# Side-chain changes at a nanobody interface with a response regulator receiver domain

Target, a response regulator receiver domain protein from Rhodospirillales: MHVQVKIRAASRALRLLVAEDEAVIALGLKQFLLSAGHDVCGIVATADDAVAAAGRLHPDLVLMDIMLRNGDGVDAACSIWEAYRIRSLFMSALDMATQRDRAAAAYPLGFLTKPYRCEDLLSRLEQAACAGIGA

Starting nanobody (VHH): QVQLVESGGGLVQAGGSLRLSCAASGYNLSNAAVGWFRQAPGKEREGVAAMTASRDTTLYADSVKGRFTISRDKGKNTVYLQMDSLKPEDTATYYCAALIVDSDDWMELHWGQGTQVTVSS

The predicted pose of the binder on its target:
């Protein structure tokens, strides 16, 4: 099954940092984002590496898994916002209600509940680009 | 229906080698990122090796670098894990996984049923 027919081209490319500890998911996501016209400037597997990479690479946006090995993606996103003014789009398994209040300090772009449609991810990235993220 | 079936597990002495295979049906893996995971009793599942569809990028867990090699055969729709210099710590159930985008545009990780690898000292 091939989904290239369903992927709409980005109106403007974003430089994305992917924070995801499952390597197959991270590599598959990178391939998908590249095919959609975005750039993936880094992949990291831990909360600490996400903070360090954000400072080094200055992505336009972080795709942040809330549940990272040896760390908390919400805390990492808060640190990244405070230090670098880079926002995050959170990726999470079900039940985001318990995280929303704590996550507000990161000034997040939003939340995507896993599993998600490819279309929903692309729509969120398009909204970010239209709102001037990375401009 | 996507199915991933692992084979090639077994009992091997430390220092030995095994090659695991993961055959896919219902989906052409040439377009998917694929990988191998393992889980020992009482431990969390961990990623072992992964590769992109284009074969341009491979990732390995630090504990297996230099000993394990992921590869694929596009003609057979099959992913392999060559495991050399095996250690008792490598004892686990090994799972194949692929990131699949289904016909309804859902992005989801699909798992095989697993194959047991036991490394005796």
């Amino acid at each position: 099954m091939h989904v290239q027919v369903k992927i709409r081209a980005a109106s403007r490319a974003l430089r994305l940092l992917v924070a995801e500890d499952e390597a197959v998911i991270a590599l598959g996501l990178k391939q998908f984002l590249l095919s959609a016209g975005h750039d993936v400037c880094g992949i990291v597997a831990t909360a600490d590496d996400a903070v360090a990479a954000a400072g080094r690479l200055h992505p336009d946006l972080v795709l942040m898994d809330i549940m990272l090995r040896n760390g908390d993606g919400v805390d990492a996103a808060c640190s990244i916002w405070e230090a670098y003014r880079i926002r995050s789009l959170f990726m999470s398994a079900l039940d985001m209600a318990t995280q929303r209040d704590r996550a507000a300090a990161a000034y997040p772009l939003g939340f995507l509940t896993k599993p998600y449609r490819c279309e929903d991810l692309l729509s969120r990235l398009e909204q970010a680009a239209c709102a001037g993220i990375g401009a | 229906q996507v199915q991933l079936v692992e084979s090639g597990g077994g009992l091997v002495q430390a220092g030995g080698s095994l090659r695991l295979s993961c055959a896919a049906s219902g989906y052409n893996l040439s377009n998917a990122a694929v990988g191998w995971f393992r889980q020992a009793p009482g431990k969390e599942r961990e990623g072992v090796a992964a590769m992109t569809a284009s074969r341009d990028t491979t990732l390995y867990a630090d504990s297996v670098k230099g000993r394990f090699t992921i590869s694929r055969d596009k003609g057979k729709n099959t992913v392999y894990l060559q495991m050399d210099s095996l250690k008792p710590e490598d004892t686990a159930t090994y799972y194949c996984a692929a990131l699949i985008v289904d016909s309804d545009d859902w992005m989801e990780l699909h798992w095989g049923q697993g194959t047991q690898v036991t490394v005796s000292s």

The site comprises a target helix spanning A23 to F32 and a neighboring stretch from P115 to E119. All three binder CDRs and framework residue F37 meet the helix, while CDR3 also forms backbone hydrogen bonds with target Y116 and C118. All structures and binding effects here, however plausible, are computed rather than measured.

Numbering is sequential along each chain, without an antibody scheme, and residues belong to the binder unless assigned to the target. Each variant is built on and compared with the reference, the best design so far.

## 1. A33V/A98G

A33 in CDR1 rests against target L27, and A98 in CDR3 grazes target V24. When A33V/A98G is introduced, the predicted complex is weaker. V33 reaches target V24, L27, G28 and Q31, but G98 makes no lasting contact and L99 loses target I25. Broader contact at one position may disturb packing nearby.

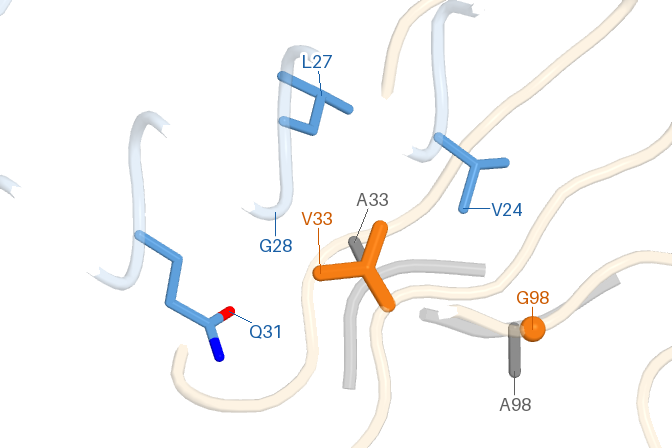
A33V/A98G beside target V24, L27, G28 and Q31, with old side chains gray, new ones orange and target residues blue. Dashes in these pictures mark polar contacts in a single prediction; only those that persist from model to model count as bonds in the text.

## 2. N31T/A98I

N31 in CDR1 brushes target H2 and Q31, as A98 does target V24. With N31T/A98I, the modelled interaction is undermined. T31 gains a backbone hydrogen bond to target Q31, while I98 still only skims target V24. Isoleucine may crowd the base of CDR3, although neither change is tested alone.

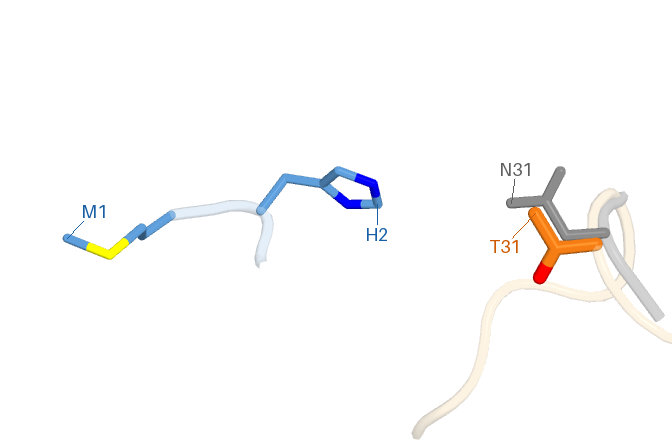
N31T with target M1 and H2.

## 3. A50G

A50 in CDR2 sits against target A23 and V24. The A50G variant is predicted to bind more loosely than the reference. Glycine loses both contacts and only grazes target L27, suggesting that the alanine methyl fills a useful space.

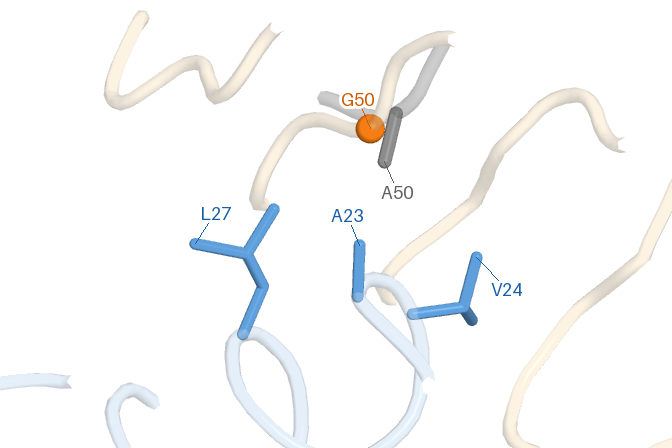
A50G with target A23, V24 and L27.

## 4. S103N/D104T

In CDR3, S103 has no stable contact and D104 lightly touches target R117. S103N/D104T appears inconsequential for predicted binding. N103 hydrogen-bonds to the target K6 backbone and meets target I7, and T104 makes a backbone hydrogen bond to target R117. D105 loses contacts with target C118 and E119, perhaps offsetting these gains.

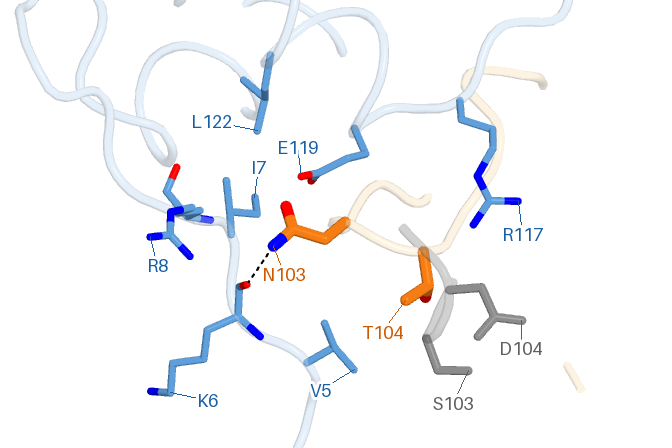
S103N/D104T near target K6, I7, R117 and E119, with the old binder overlaid on the new pose.

## 5. L99F/D105G

L99 in CDR3 lies on target I25 and G28. D105 contacts target C118 and hydrogen-bonds to the target E119 backbone, close to that residue's negative charge. For L99F/D105G, binding is expected to be stronger, and this variant becomes the reference. F99 additionally reaches target L29, while G105 keeps the backbone pairing with target C118. Aromatic packing, relief of charge repulsion or both could contribute.

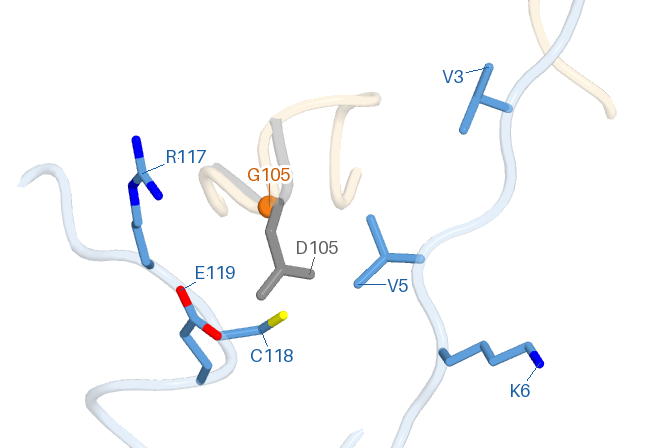
D105G with target R117, C118 and E119.

## 6. Y27L

Y27 in CDR1 makes marginal contact with target H2. Predicted binding after Y27L is about the same, so the change is not kept. L27 has no persistent contact, consistent with a peripheral position.

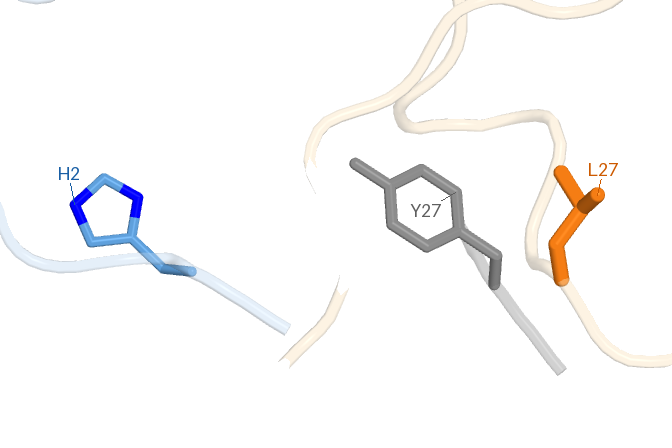
Y27L with target H2.

## 7. G105I

G105 pairs its backbone with that of target C118. When G105I is introduced, the predicted complex is much weaker. The hydrogen bond disappears, I105 finds no stable partner, and V101 also loses target C118. A β-branched side chain probably distorts this part of the loop.

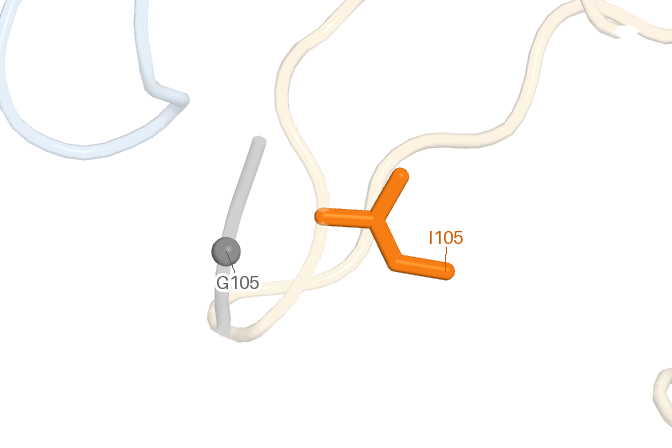
G105I, with the old binder overlaid on the new pose.

## 8. G105M

G105M replaces the same glycine, bonded to target C118, with an unbranched residue. The change undermines the computed interaction. M105 merely brushes target R117 and C118, the backbone bond is lost, and V101 again leaves target C118. Branching therefore seems not to be the only difficulty.

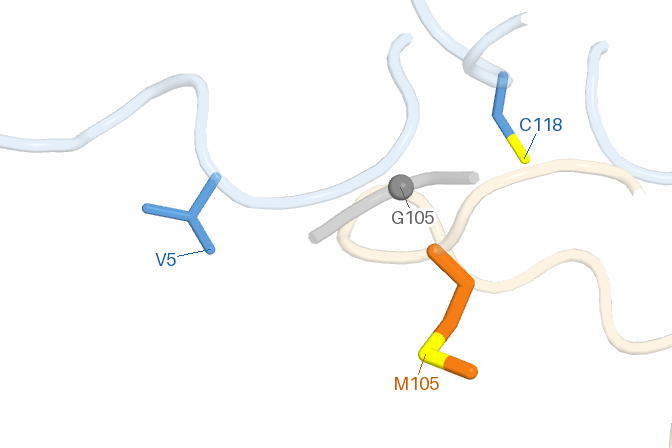
G105M with target V5 and C118.

## 9. A53Y

In the reference, A53 of CDR2 only grazes target Q31. The A53Y variant is predicted to bind more tightly and becomes the new reference. Y53 itself has no steady contact, but A33 gains target V24, L59 gains target A23, and E108 gains target P115. The effect may be an indirect adjustment of the pose.

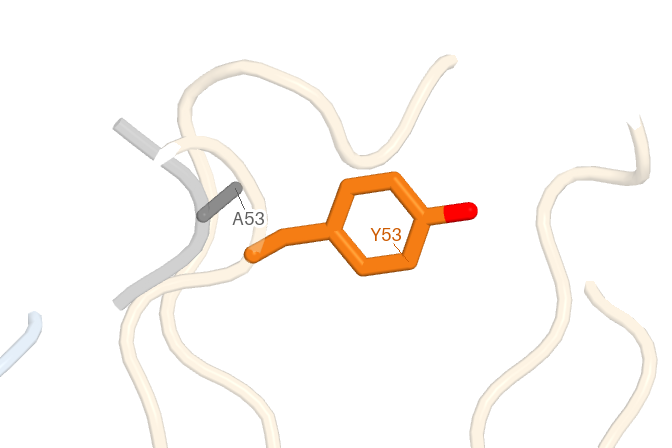
A53Y, with no target residue near enough to draw.

## 10. D102M/W106R

In CDR3, D102 has no regular partner, whereas W106 lies across target P115, Y116 and R117. D102M/W106R appears neutral for modelled binding and is not retained. M102 stays uninvolved and R106 keeps only target P115. S54 gains a hydrogen bond to target Q31 as N31 loses one. The contacts do not clearly explain this tolerance.

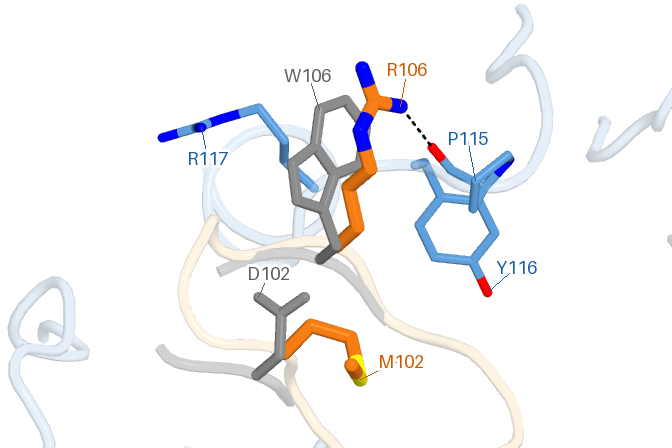
D102M/W106R with target P115, Y116 and R117.

## 11. G35D/E108D

G35 in CDR1 just reaches target V24, and E108 in CDR3 leans on target P115. For G35D/E108D, binding is expected to be far weaker than the reference's. D35 presses against target V24, while D108 retains target P115. Burying a carboxylate beside valine is a plausible cost, though the changes are not separated.

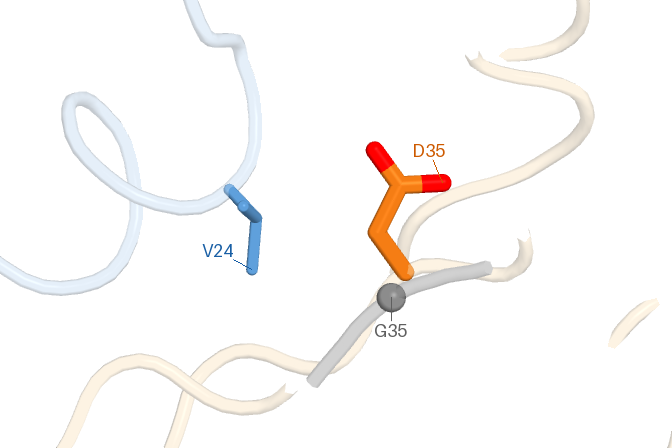
G35D with target V24.

## 12. W106R

W106, which covers target P115, Y116 and R117, now changes alone. Computed binding after W106R is about the same, and tryptophan stays. R106 touches all three residues and hydrogen-bonds to the target P115 backbone. Its long side chain can apparently substitute for the ring.

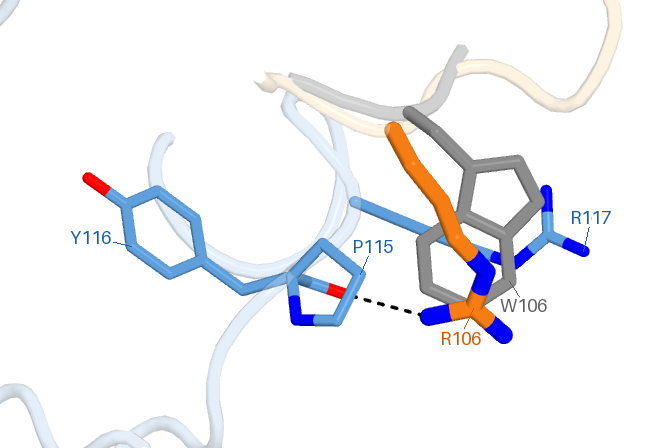
W106R with target P115, Y116 and R117.

## 13. F99M/M107Y

F99 covers target I25 and G28, while M107 in CDR3 nestles among target F32, Y116 and C118. When F99M/M107Y is introduced, the modelled complex is weaker. M99 keeps both partners. Y107 hydrogen-bonds to the backbone of target G28 and L29 but loses target C118. Either the missing ring at 99 or the added bulk at 107 could be responsible.

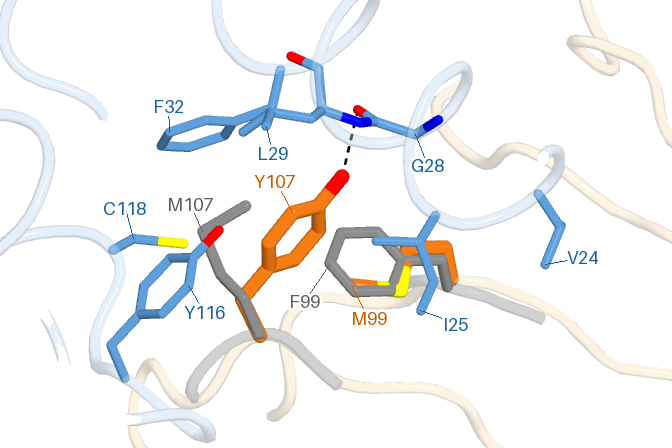
F99M/M107Y with target I25, G28, L29, F32, Y116 and C118.

## 14. V101N

V101 in CDR3 contacts target F32 and C118. Owing to V101N, the predicted interaction is weakened. N101 keeps target C118 but exchanges target F32 for target V5. A polar amide probably suits this hydrophobic patch less well than valine.

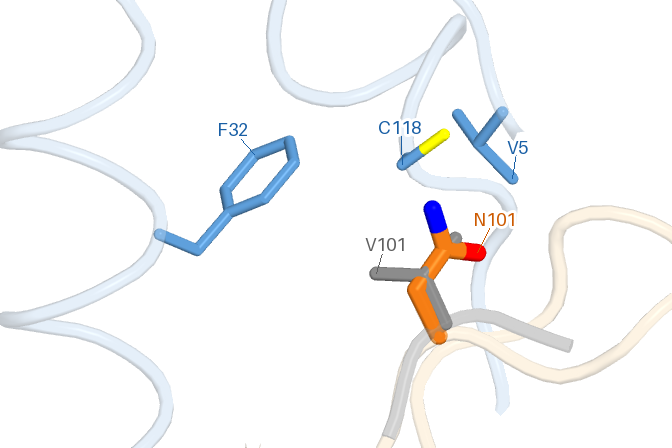
V101N with target V5, F32 and C118.

## 15. G105Q

G105 meets target C118 through its backbone alone. The G105Q variant is predicted to bind more loosely than the reference. Q105 preserves that hydrogen bond and adds packing against target C118, so the contacts do not explain the loss. Glycine's conformational freedom may matter in itself.

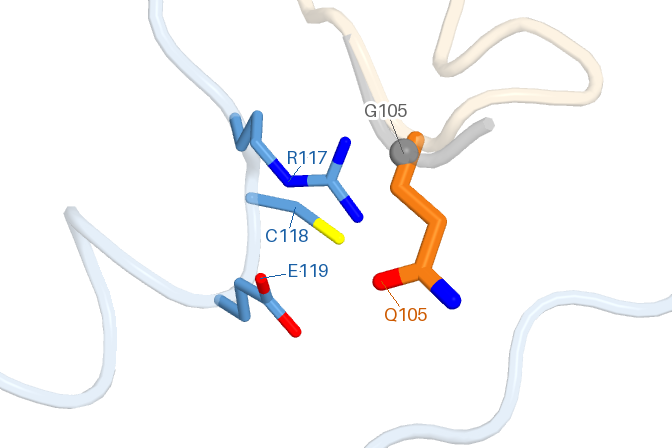
G105Q with target R117, C118 and E119.

## 16. N28L/F99Y

N28 in CDR1 skims target M1, and F99 rests on target I25 and G28. N28L/F99Y appears to leave predicted binding about level and is not adopted. L28 brushes target H2, while Y99 keeps both helix contacts and adds target V24. Either aromatic ring seems to fit over the target's glycine.

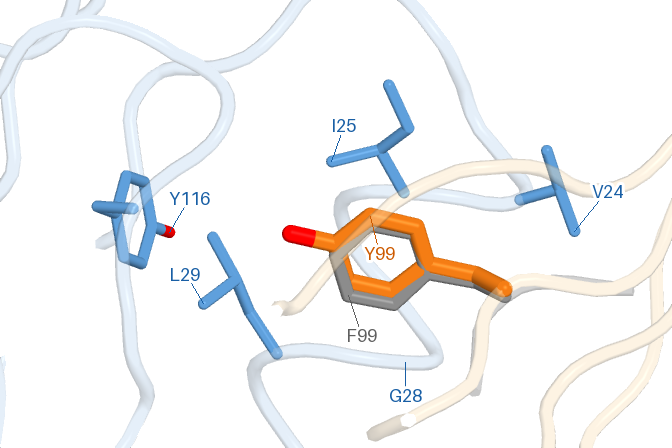
F99Y with target V24, I25, G28, L29 and Y116.

## 17. N28I

N28, in slight contact with target M1, now changes alone. For N28I, binding is expected to be on par with the reference, which stands. I28 settles against target H2 and CDR3 gains target V3, V5 and V24, but E108 loses target P115. Contacts with the target's N-terminus may be worth little.

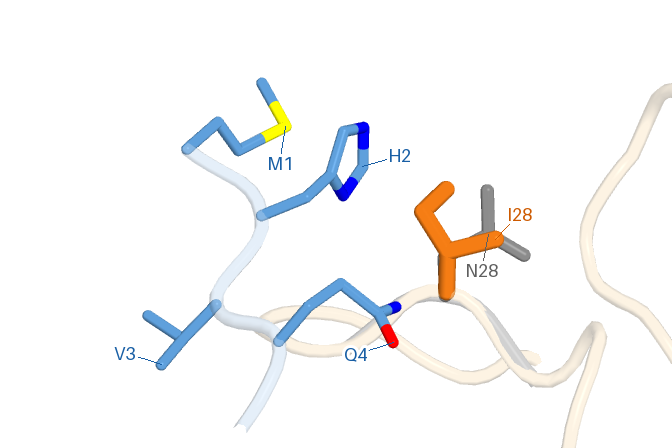
N28I with target M1, H2, V3 and Q4.

## 18. G35L

G35 lies just within reach of target V24. Predicted binding after G35L is far weaker. L35 contacts that valine, but F37 loses target E22 and V24, and A50 loses target A23. Together with the aspartate variant, this suggests that there is little room for a side chain, charged or not.

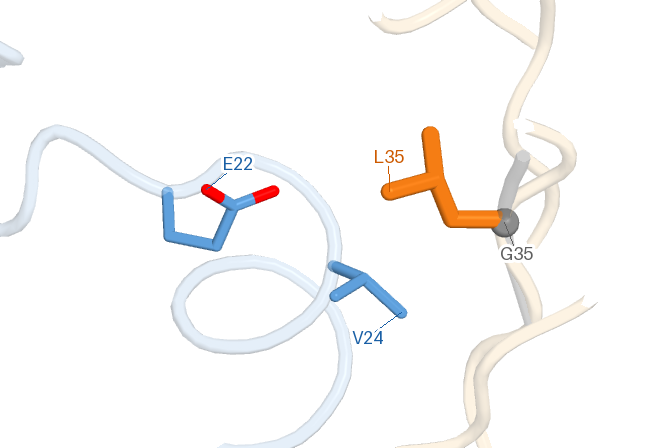
G35L with target E22 and V24.

## Final design and target preferences

The best design carries L99F/D105G and A53Y. It is predicted to bind far better than the starting nanobody, with a confidently modelled interface.

Final sequence: QVQLVESGGGLVQAGGSLRLSCAASGYNLSNAAVGWFRQAPGKEREGVAAMTYSRDTTLYADSVKGRFTISRDKGKNTVYLQMDSLKPEDTATYYCAAFIVDSDGWMELHWGQGTQVTVSS

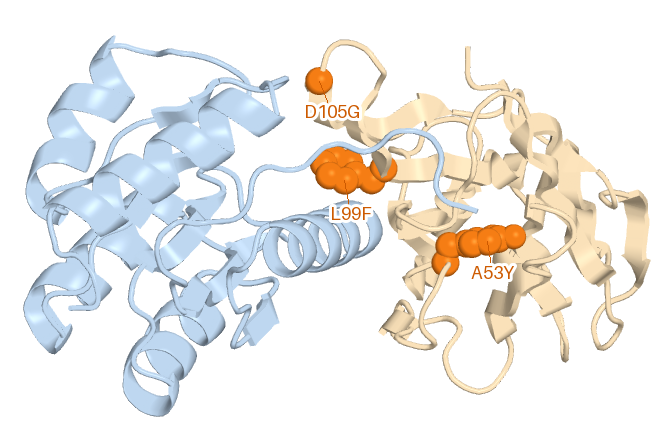
The final complex, with the target pale blue, the binder pale orange and side chains that differ from the start as orange spheres.

The predictions favor a close, largely hydrophobic fit around target A23, V24, I25, L27 and G28. This comes from small residues at binder positions 33 and 50, glycine at 35 and an aromatic ring at 99, supported by F37, T52, L59 and L109. Tyrosine at 53 is favored without steady contact of its own.

Against target F32 and P115 to C118, the models favor nonpolar V101 and M107, glycine at 105, and backbone pairing with target Y116 and C118. Binder position 106 accepts tryptophan or arginine, and the changes tried at 27, 28 and 102 to 104 matter little.

The predictions argue against side chains at binder positions 35 and 105, removal of the methyl at 50, and a polar amide at 101. Both variants altering A98 also fare worse, though each carries a second change. Extra contacts alone do not reliably improve predicted binding.